# Side-Chain Choices in a Minibinder for a Nuclease-Like Domain

The surface that the binder covers has three parts: a helical face of charged and aliphatic side chains, neighboring strands that present a lysine and a proline, and a loop bearing tryptophans. It belongs to the Phage-Barnase-EndoU-ColicinE5/D-RelE like nuclease 3 domain-containing protein of Candidatus Yanofskybacteria. The binder, a helical protein of 66 residues, meets it mainly through helices 1 and 2 and their adjoining loops.

Target sequence: MTNEEFDKFKLEFEARYKLIGEIRCPYFQEPVIFNAKGLEHLKFMRKHHARTIEEQTVRIKLFPLAQEIINTTRTIQGISHTHHFEVERTNQRSETKLLPVSYYEFVAILNEKRVRVVVKQISNGPKFFWSVIPFWKIDKNNNRWKMNYGNPELD

Starting binder sequence: NEVIREIVDWAMWLYINQGFTESTAIAFVRYMASQFPDITPEELEELERELRRAIRRERRRRRRRQ

In silico complex, binder last:
Amino acid sequence: MTNEEFDKFKLEFEARYKLIGEIRCPYFQEPVIFNAKGLEHLKFMRKHHARTIEEQTVRIKLFPLAQEIINTTRTIQGISHTHHFEVERTNQRSETKLLPVSYYEFVAILNEKRVRVVVKQISNGPKFFWSVIPFWKIDKNNNRWKMNYGNPELD
Amino acid sequence: NEVIREIVDWAMWLYINQGFTESTAIAFVRYMASQFPDITPEELEELERELRRAIRRERRRRRRRQ
């Protein structure tokens, strides 16, 4: 895929993403929103660290499965509560604060393939889409999955 | 090797059932292979060739059914 083809593919996806708004999740019995933070995280692992074109392409292509998983799941596979520096905006001002953050992990098996979806919540705010990735069982005698080890913020 | 076969099998499932194009299935193989440091560049080339052969076979099957 050329850079021009990828840019068009990504722009079309972003337009569709912005139309979603929210999806009800049976596990939470409340909505999960699809906001700018989730869209940015499909493109960047962290500030100033863009994902490769291949990784972005895969995540964008898997995204419809993330919507389906969130909209249908009645079970959860992991919950992590921690603190992370987040930007909070007040009165046209931004501050970075250390806030409580929760990550909710859903793993679906579709025809023997695993997909992991992460939903994030900052403090008592809305739950929002954070990540979708292929999920592979880690062989303890081989190498770790970079995306699966110890940090759902970077997944 | 078993990991290599599973990556190709997964890519083909995505191609057949999830609307992946050949280009996107190749991107998937490259991304998944990058998660296994033991996969050599030569093995990655073989993965891509195997994937392209499987996609050609699937396209022939679809034409015969239509």

All structures and binding outcomes here are computational estimates, and none has been measured. Each variant is made from, and compared with, the current lead, meaning the best design so far.

## 1. Ala27→Lys

Ala27, on binder helix 2, rests against the target's Glu54 and Thr57. When it becomes lysine, predicted affinity falls steeply, and the binder can no longer be placed reliably. A charge pair with Glu54 might seem attractive, but a long side chain probably fits poorly where a methyl group sat. Alanine stays.

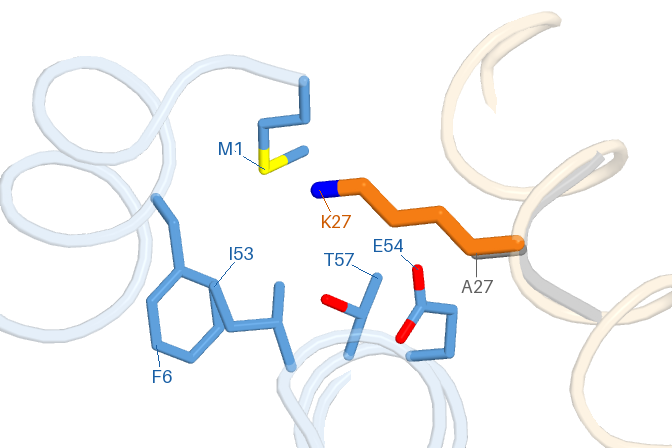
Ala27→Lys laid onto the earlier pose, with the old side chain gray, the new one orange, and target residues including Glu54 and Thr57 blue. In every panel, a dashed line is a polar contact in that particular model; the discussion ignores those that don't recur across predictions.

## 2. Trp10→Gln

Trp10, on binder helix 1, touches the target's Lys113, Arg114, Pro134 and Trp136. Versus the current lead, the glutamine variant is predicted to bind far worse. No dependable model of the complex emerges. This site likely needs an aromatic ring, whose broad face a flexible amide cannot replace.

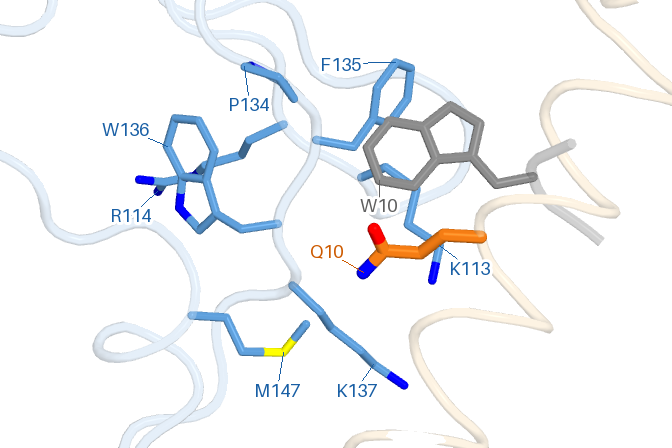
Trp10→Gln among target residues including Lys113, Arg114, Pro134 and Trp136.

## 3. Arg30→Met

Arg30, on binder helix 2, lies against the target's Glu54. The result for methionine is that modelled binding deteriorates sharply, leaving the binder's position uncertain. Although the starting model shows no salt bridge here, a positive charge may complement the acidic neighborhood in a way that neutral methionine cannot.

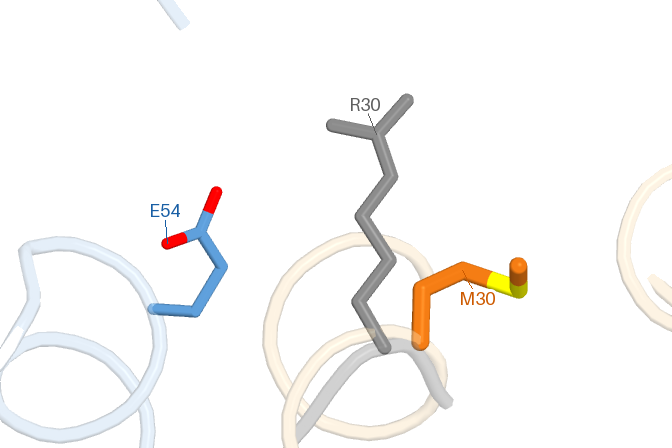
Arg30→Met overlaid on the earlier pose, beside target Glu54.

## 4. Asp9→Ala

Asp9, on binder helix 1, forms a salt bridge with the target's Lys113. The alanine variant is expected to bind less strongly. Its bound arrangement is unresolved, but removal of the carboxylate, and with it the charge pair, is the simplest explanation.

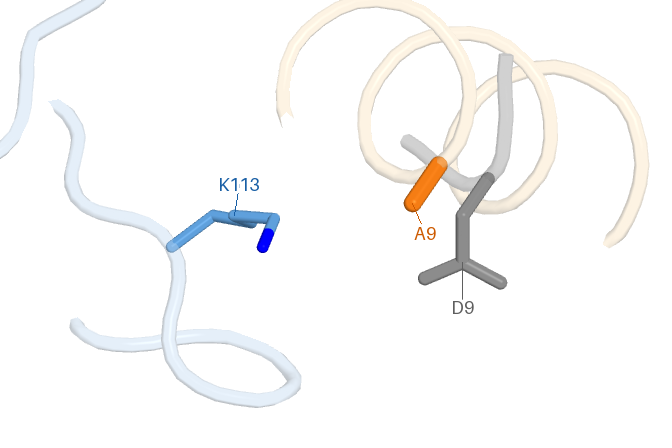
Asp9→Ala beside target Lys113.

## 5. Phe20→Lys

Phe20, in the loop between binder helices 1 and 2, leans on the target's Lys61. Carrying lysine here, the binder falls far short of the current lead in predicted binding and finds no well-defined placement. The mutation removes a ring that can cover the hydrocarbon stem of Lys61, and it probably adds repulsion between like charges.

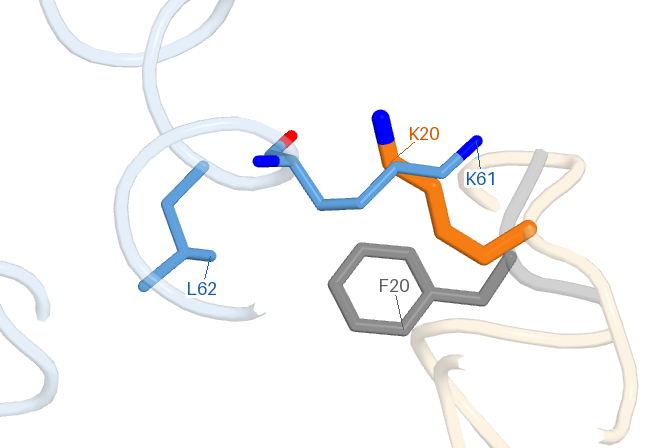
Phe20→Lys superimposed on the earlier pose, with target Lys61 and Leu62.

## 6. Tyr31→Lys

Tyr31, on binder helix 2, contacts the target's Glu55, Val58 and Pro134. With lysine in its place, computed affinity drops greatly, and the modelled complex becomes unreliable. Valine and proline offer nonpolar surfaces that presumably suit a ring better than a charged chain. The starting design remains the current lead.

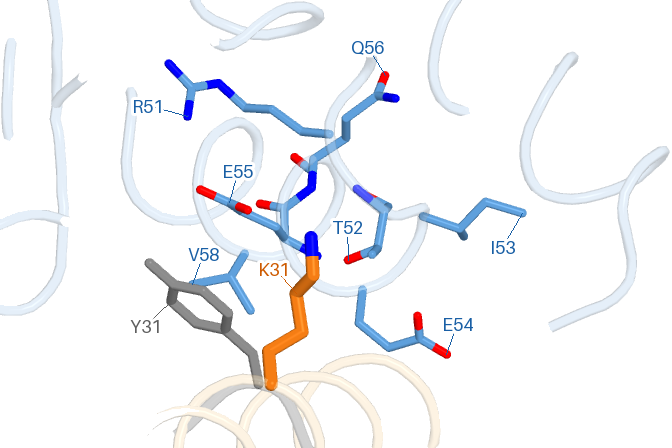
Tyr31→Lys laid onto the earlier pose, near target Glu54, Glu55 and Val58.

## 7. Trp10→Tyr

This mutation puts a smaller aromatic group where binder Trp10 meets the target's Lys113, Arg114, Pro134 and Trp136. Versus the current lead, the variant is predicted to bind far better.

Tyr10 keeps the packing against Lys113, Pro134 and Trp136 and makes a hydrogen bond to the backbone of Arg114. Tyrosine seems to supply both a ring, which glutamine lacks, and a polar tip placed to reach the target's main chain. The variant becomes the current lead, and Tyr10 is carried forward.

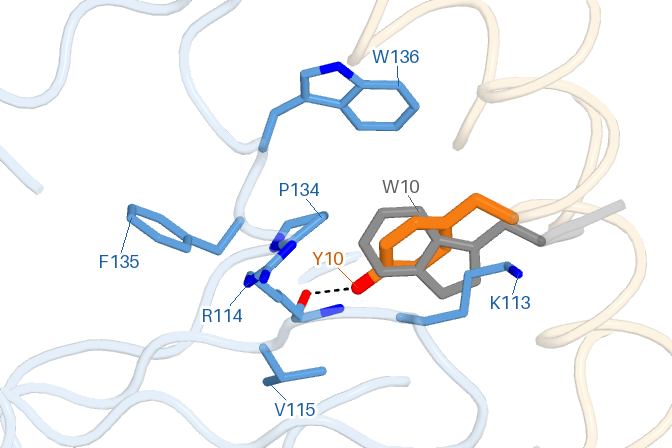
Trp10→Tyr with target residues including Lys113, Arg114, Pro134 and Trp136.

## 8. Ile7→Val

In the current lead, Ile7 of helix 1 touches the target's Trp136. The result for valine is that predicted binding holds steady. Val7 still reaches Trp136, suggesting that the extra carbon of isoleucine contributes little. A tie does not displace the current lead, so Ile7 stays.

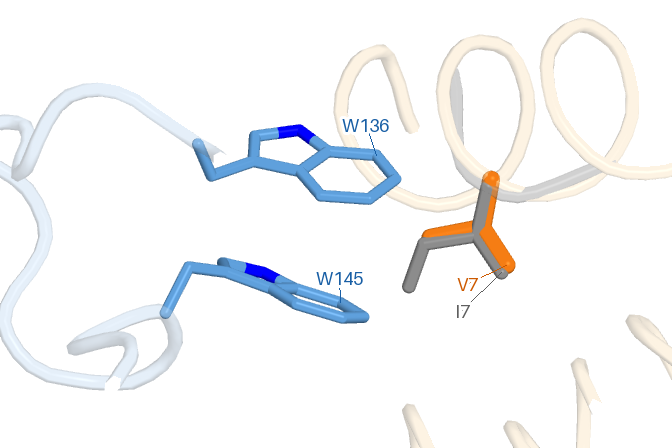
Ile7→Val near target Trp136 and Trp145.

## 9. Phe36→Tyr

Phe36, in the loop after binder helix 2, lies along the target's Trp145, Lys146 and Met147. The tyrosine variant is expected to bind about as strongly.

Tyr36 keeps Trp145 and Lys146 and exchanges Met147 for Arg144. Elsewhere, binder Tyr31 picks up target Met147, while binder Ile7 leaves target Trp136. These gains and losses apparently cancel, and Phe36 is retained.

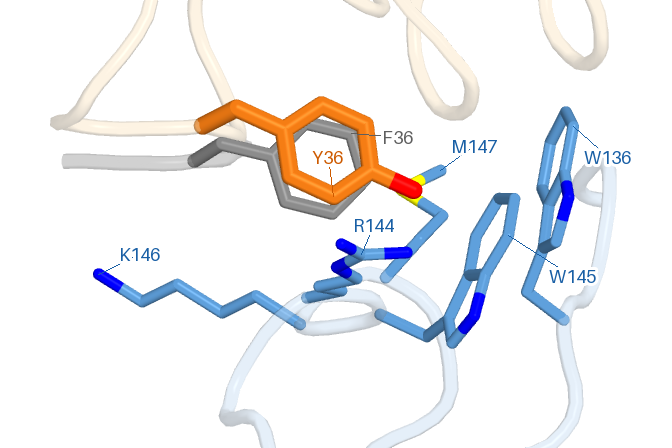
Phe36→Tyr beside target Trp136, Arg144, Trp145, Lys146 and Met147.

## 10. Thr24→Arg

Thr24, on binder helix 2, sits against the target's Thr57 and Lys61. Carrying arginine here, the binder greatly underperforms the current lead in predicted binding, and no trustworthy docking arrangement results. A bulky cation next to Lys61 probably brings both repulsion and crowding. The mutation is set aside.

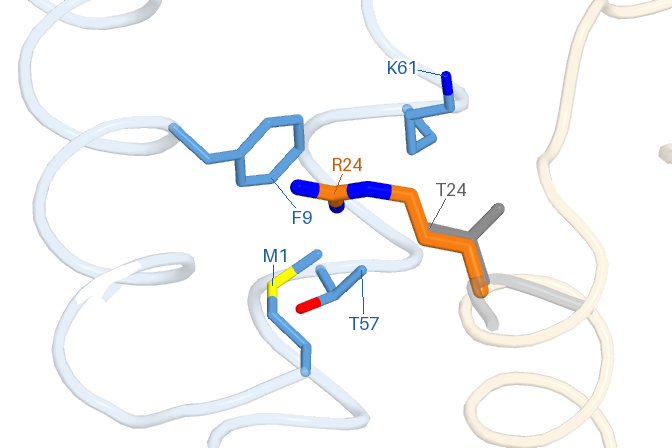
Thr24→Arg overlaid on the earlier pose, with target Met1, Phe9, Thr57 and Lys61.

## 11. Tyr31→Phe

In the current lead, Tyr31 touches the target's Glu54, Glu55, Val58 and Pro134. Phenylalanine removes only its hydroxyl group, and predicted affinity falls.

Phe31 keeps Glu55, Val58 and Pro134 and gains target Ile133, but loses Glu54. The ring appears sufficient to keep the binder seated, while the hydroxyl may suit the acidic edge of the site. Tyr31 stays.

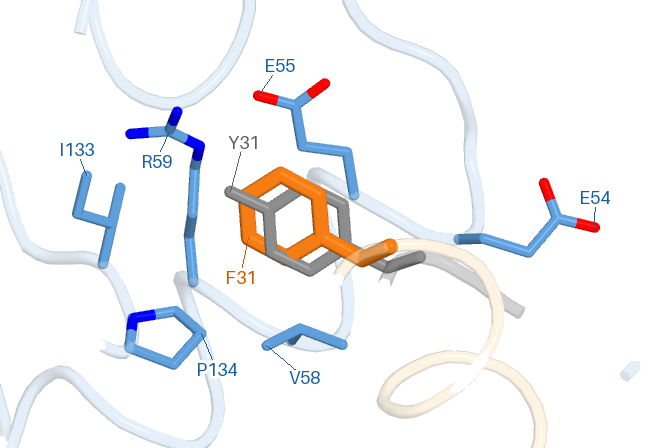
Tyr31→Phe among target residues including Glu54, Glu55, Val58, Ile133 and Pro134.

## 12. Phe36→Val

Here a small branched side chain replaces the binder ring that contacts the target's Trp145, Lys146 and Met147. Versus the current lead, the variant is predicted to bind about equally well.

Val36 touches target Arg144 and Trp145. Binder Ile7 and Met32 also gain contact with Trp145, although Ile7 loses target Trp136. Neighboring side chains seem able to compensate, making a ring optional at this position. The current lead is unchanged.

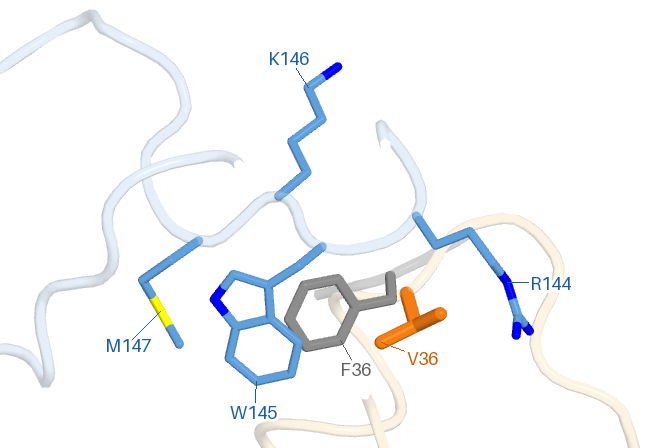
Phe36→Val beside target Arg144, Trp145, Lys146 and Met147.

## 13. Glu6→Lys

Glu6, on binder helix 1, only grazes the target's Trp136. The result of reversing its charge is that computed binding stays about level. Lys6 settles against Trp136, but the added contact brings no evident benefit, perhaps because the position lies at the rim of the interface. Glu6 is kept.

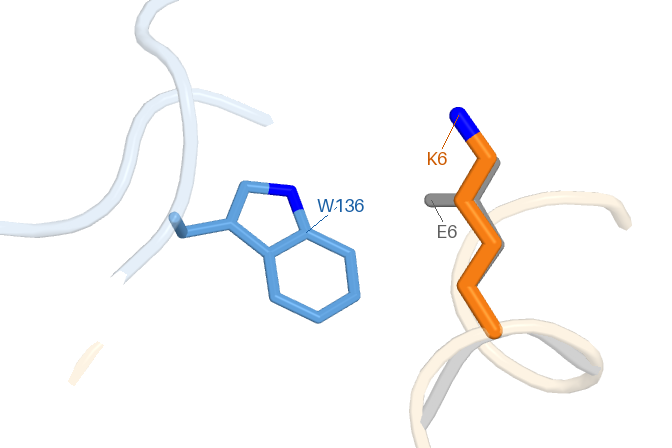
Glu6→Lys next to target Trp136.

## 14. Tyr31→Arg

This mutation offers a flat, charged group to the target's Glu54, Glu55, Val58 and Pro134, the partners of binder Tyr31. The variant is expected to bind much less strongly, and its position on the target cannot be established. As with lysine, nearby glutamates apparently cannot make up for the missing aromatic ring. Tyrosine is retained.

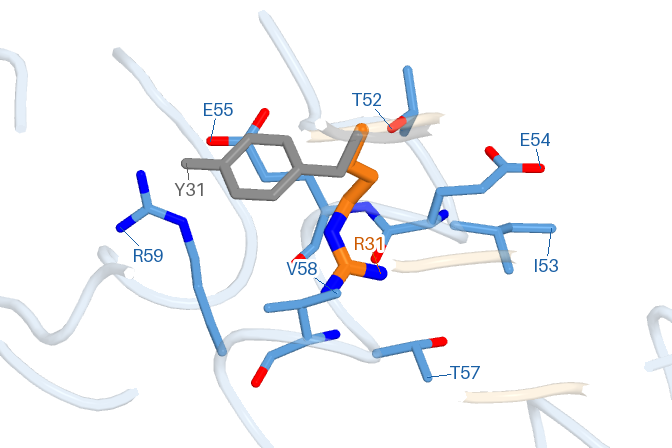
Tyr31→Arg superimposed on the earlier pose, near target Glu54, Glu55, Val58 and Arg59.

## 15. Tyr10→Phe

Binder Tyr10 nestles among the target's Lys113, Pro134 and Trp136 and hydrogen-bonds to the backbone of Arg114. Carrying phenylalanine instead, the binder underperforms the current lead in modelled binding.

Phe10 retains Lys113 and Pro134 but loses both the hydrogen bond and Trp136. Binder Asp38 also parts from target Arg144. Because the two side chains differ only by a hydroxyl, that group probably explains part of the advantage of tyrosine, both by bonding and by positioning the ring. Tyr10 stays.

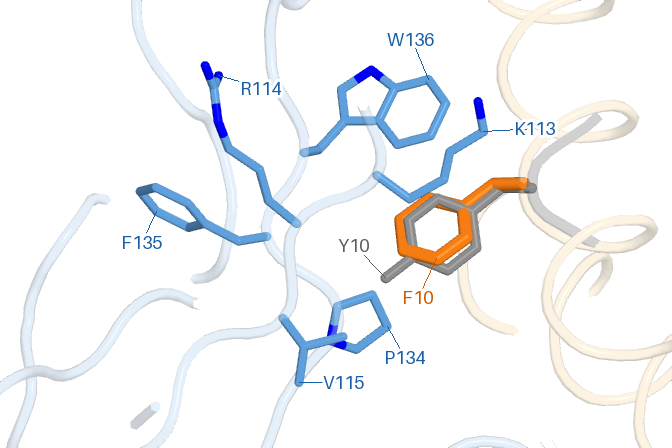
Tyr10→Phe with target residues including Lys113, Arg114, Pro134 and Trp136.

## 16. Ala27→Arg

Binder Ala27 presents its methyl group to the target's Glu54 and Thr57. When it becomes arginine, predicted affinity falls.

Arg27 keeps both partners, reaches target Met1, and hydrogen-bonds to Thr57 and the Met1 backbone. Binder Pro37 also gains target Asn148. However, the backbone of binder Gly19 loses its hydrogen bond to target Lys61, and binder Thr24 loses Thr57. Together with the lysine result, this suggests that a long side chain here disturbs the surrounding fit by more than its own contacts repay. Ala27 is kept.

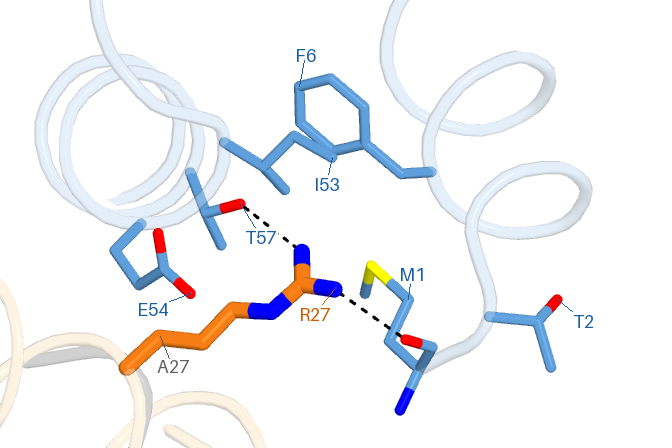
Ala27→Arg near target residues including Met1, Glu54 and Thr57.

## 17. Thr24→Asp

This mutation places a short acid where binder Thr24 touches the target's Thr57 and Lys61. Versus the current lead, the variant is predicted to bind better.

Asp24 gives up Thr57 but stays against Lys61 and forms a salt bridge with it. The contrast with arginine at the same position points to charge complementarity as the likely cause. This variant, carrying both Tyr10 and Asp24, becomes the current lead.

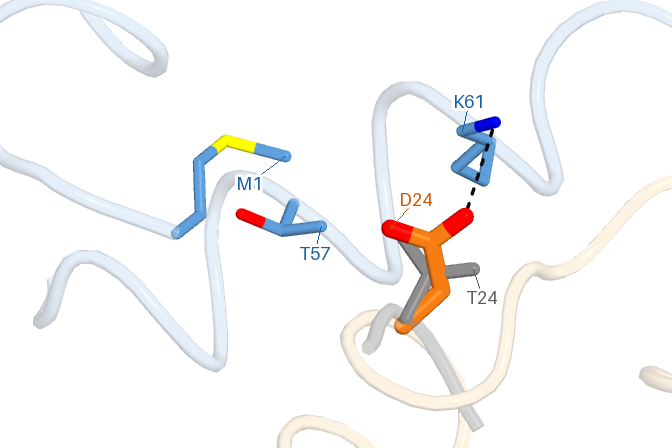
Thr24→Asp with target Met1, Thr57 and Lys61.

## 18. Gln18→Phe

Gln18, in the loop after binder helix 1, contacts the target's Leu65. The result for phenylalanine is that predicted binding deteriorates.

Phe18 still touches Leu65, and binder Glu6 gains a hydrogen bond to target Trp136. Within the binder loop, however, Gly19 loses its backbone hydrogen bond to target Lys61, and Phe20 loses target Leu62. The larger ring may shift the loop, outweighing any benefit of pairing two hydrophobic groups. Gln18 stays.

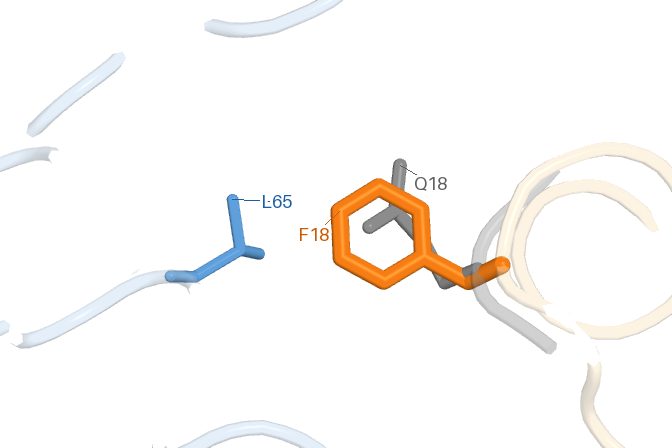
Gln18→Phe beside target Leu65.

## The final design and what the target wants

The best design overall is Trp10→Tyr + Thr24→Asp. It is predicted to bind far better than the starting design, and its interface is modelled with confidence.

Final binder sequence: NEVIREIVDYAMWLYINQGFTESDAIAFVRYMASQFPDITPEELEELERELRRAIRRERRRRRRRQ

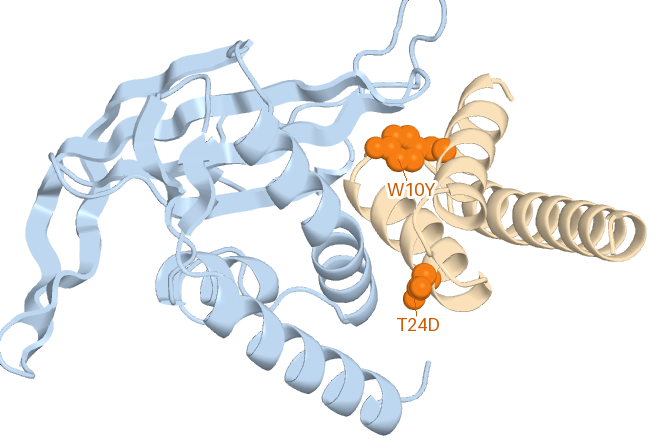
The whole final complex, with the target pale blue, the binder pale orange, and the side chains from Trp10→Tyr + Thr24→Asp as orange spheres.

The predictions favor two binder tyrosines that meet the target's Pro134. At position 10, the ring also lies against target Lys113 and Trp136, while the hydroxyl can reach the Arg114 backbone. At position 31, the ring covers target Val58 beside Glu55. Phenylalanine lowers predicted binding at both positions, and the nonaromatic replacements tried lower it greatly.

Around this core, the predictions favor complementary charges: binder Asp9 for target Lys113, binder Asp24 for target Lys61, and binder Arg30 near target Glu54. Lys61 also engages the binder's Phe20 ring and Gly19 backbone, and both variants modelled without that backbone hydrogen bond fare worse. Binder position 27 is best left small.

The changes to avoid, according to the models, are positive side chains at binder positions 20, 24 and 31, long ones at 27, a bulky ring at 18, and loss of the charged residues at 9 and 30. Positions 6, 7 and 36 are more permissive, accepting the mutations tried with little change in predicted binding.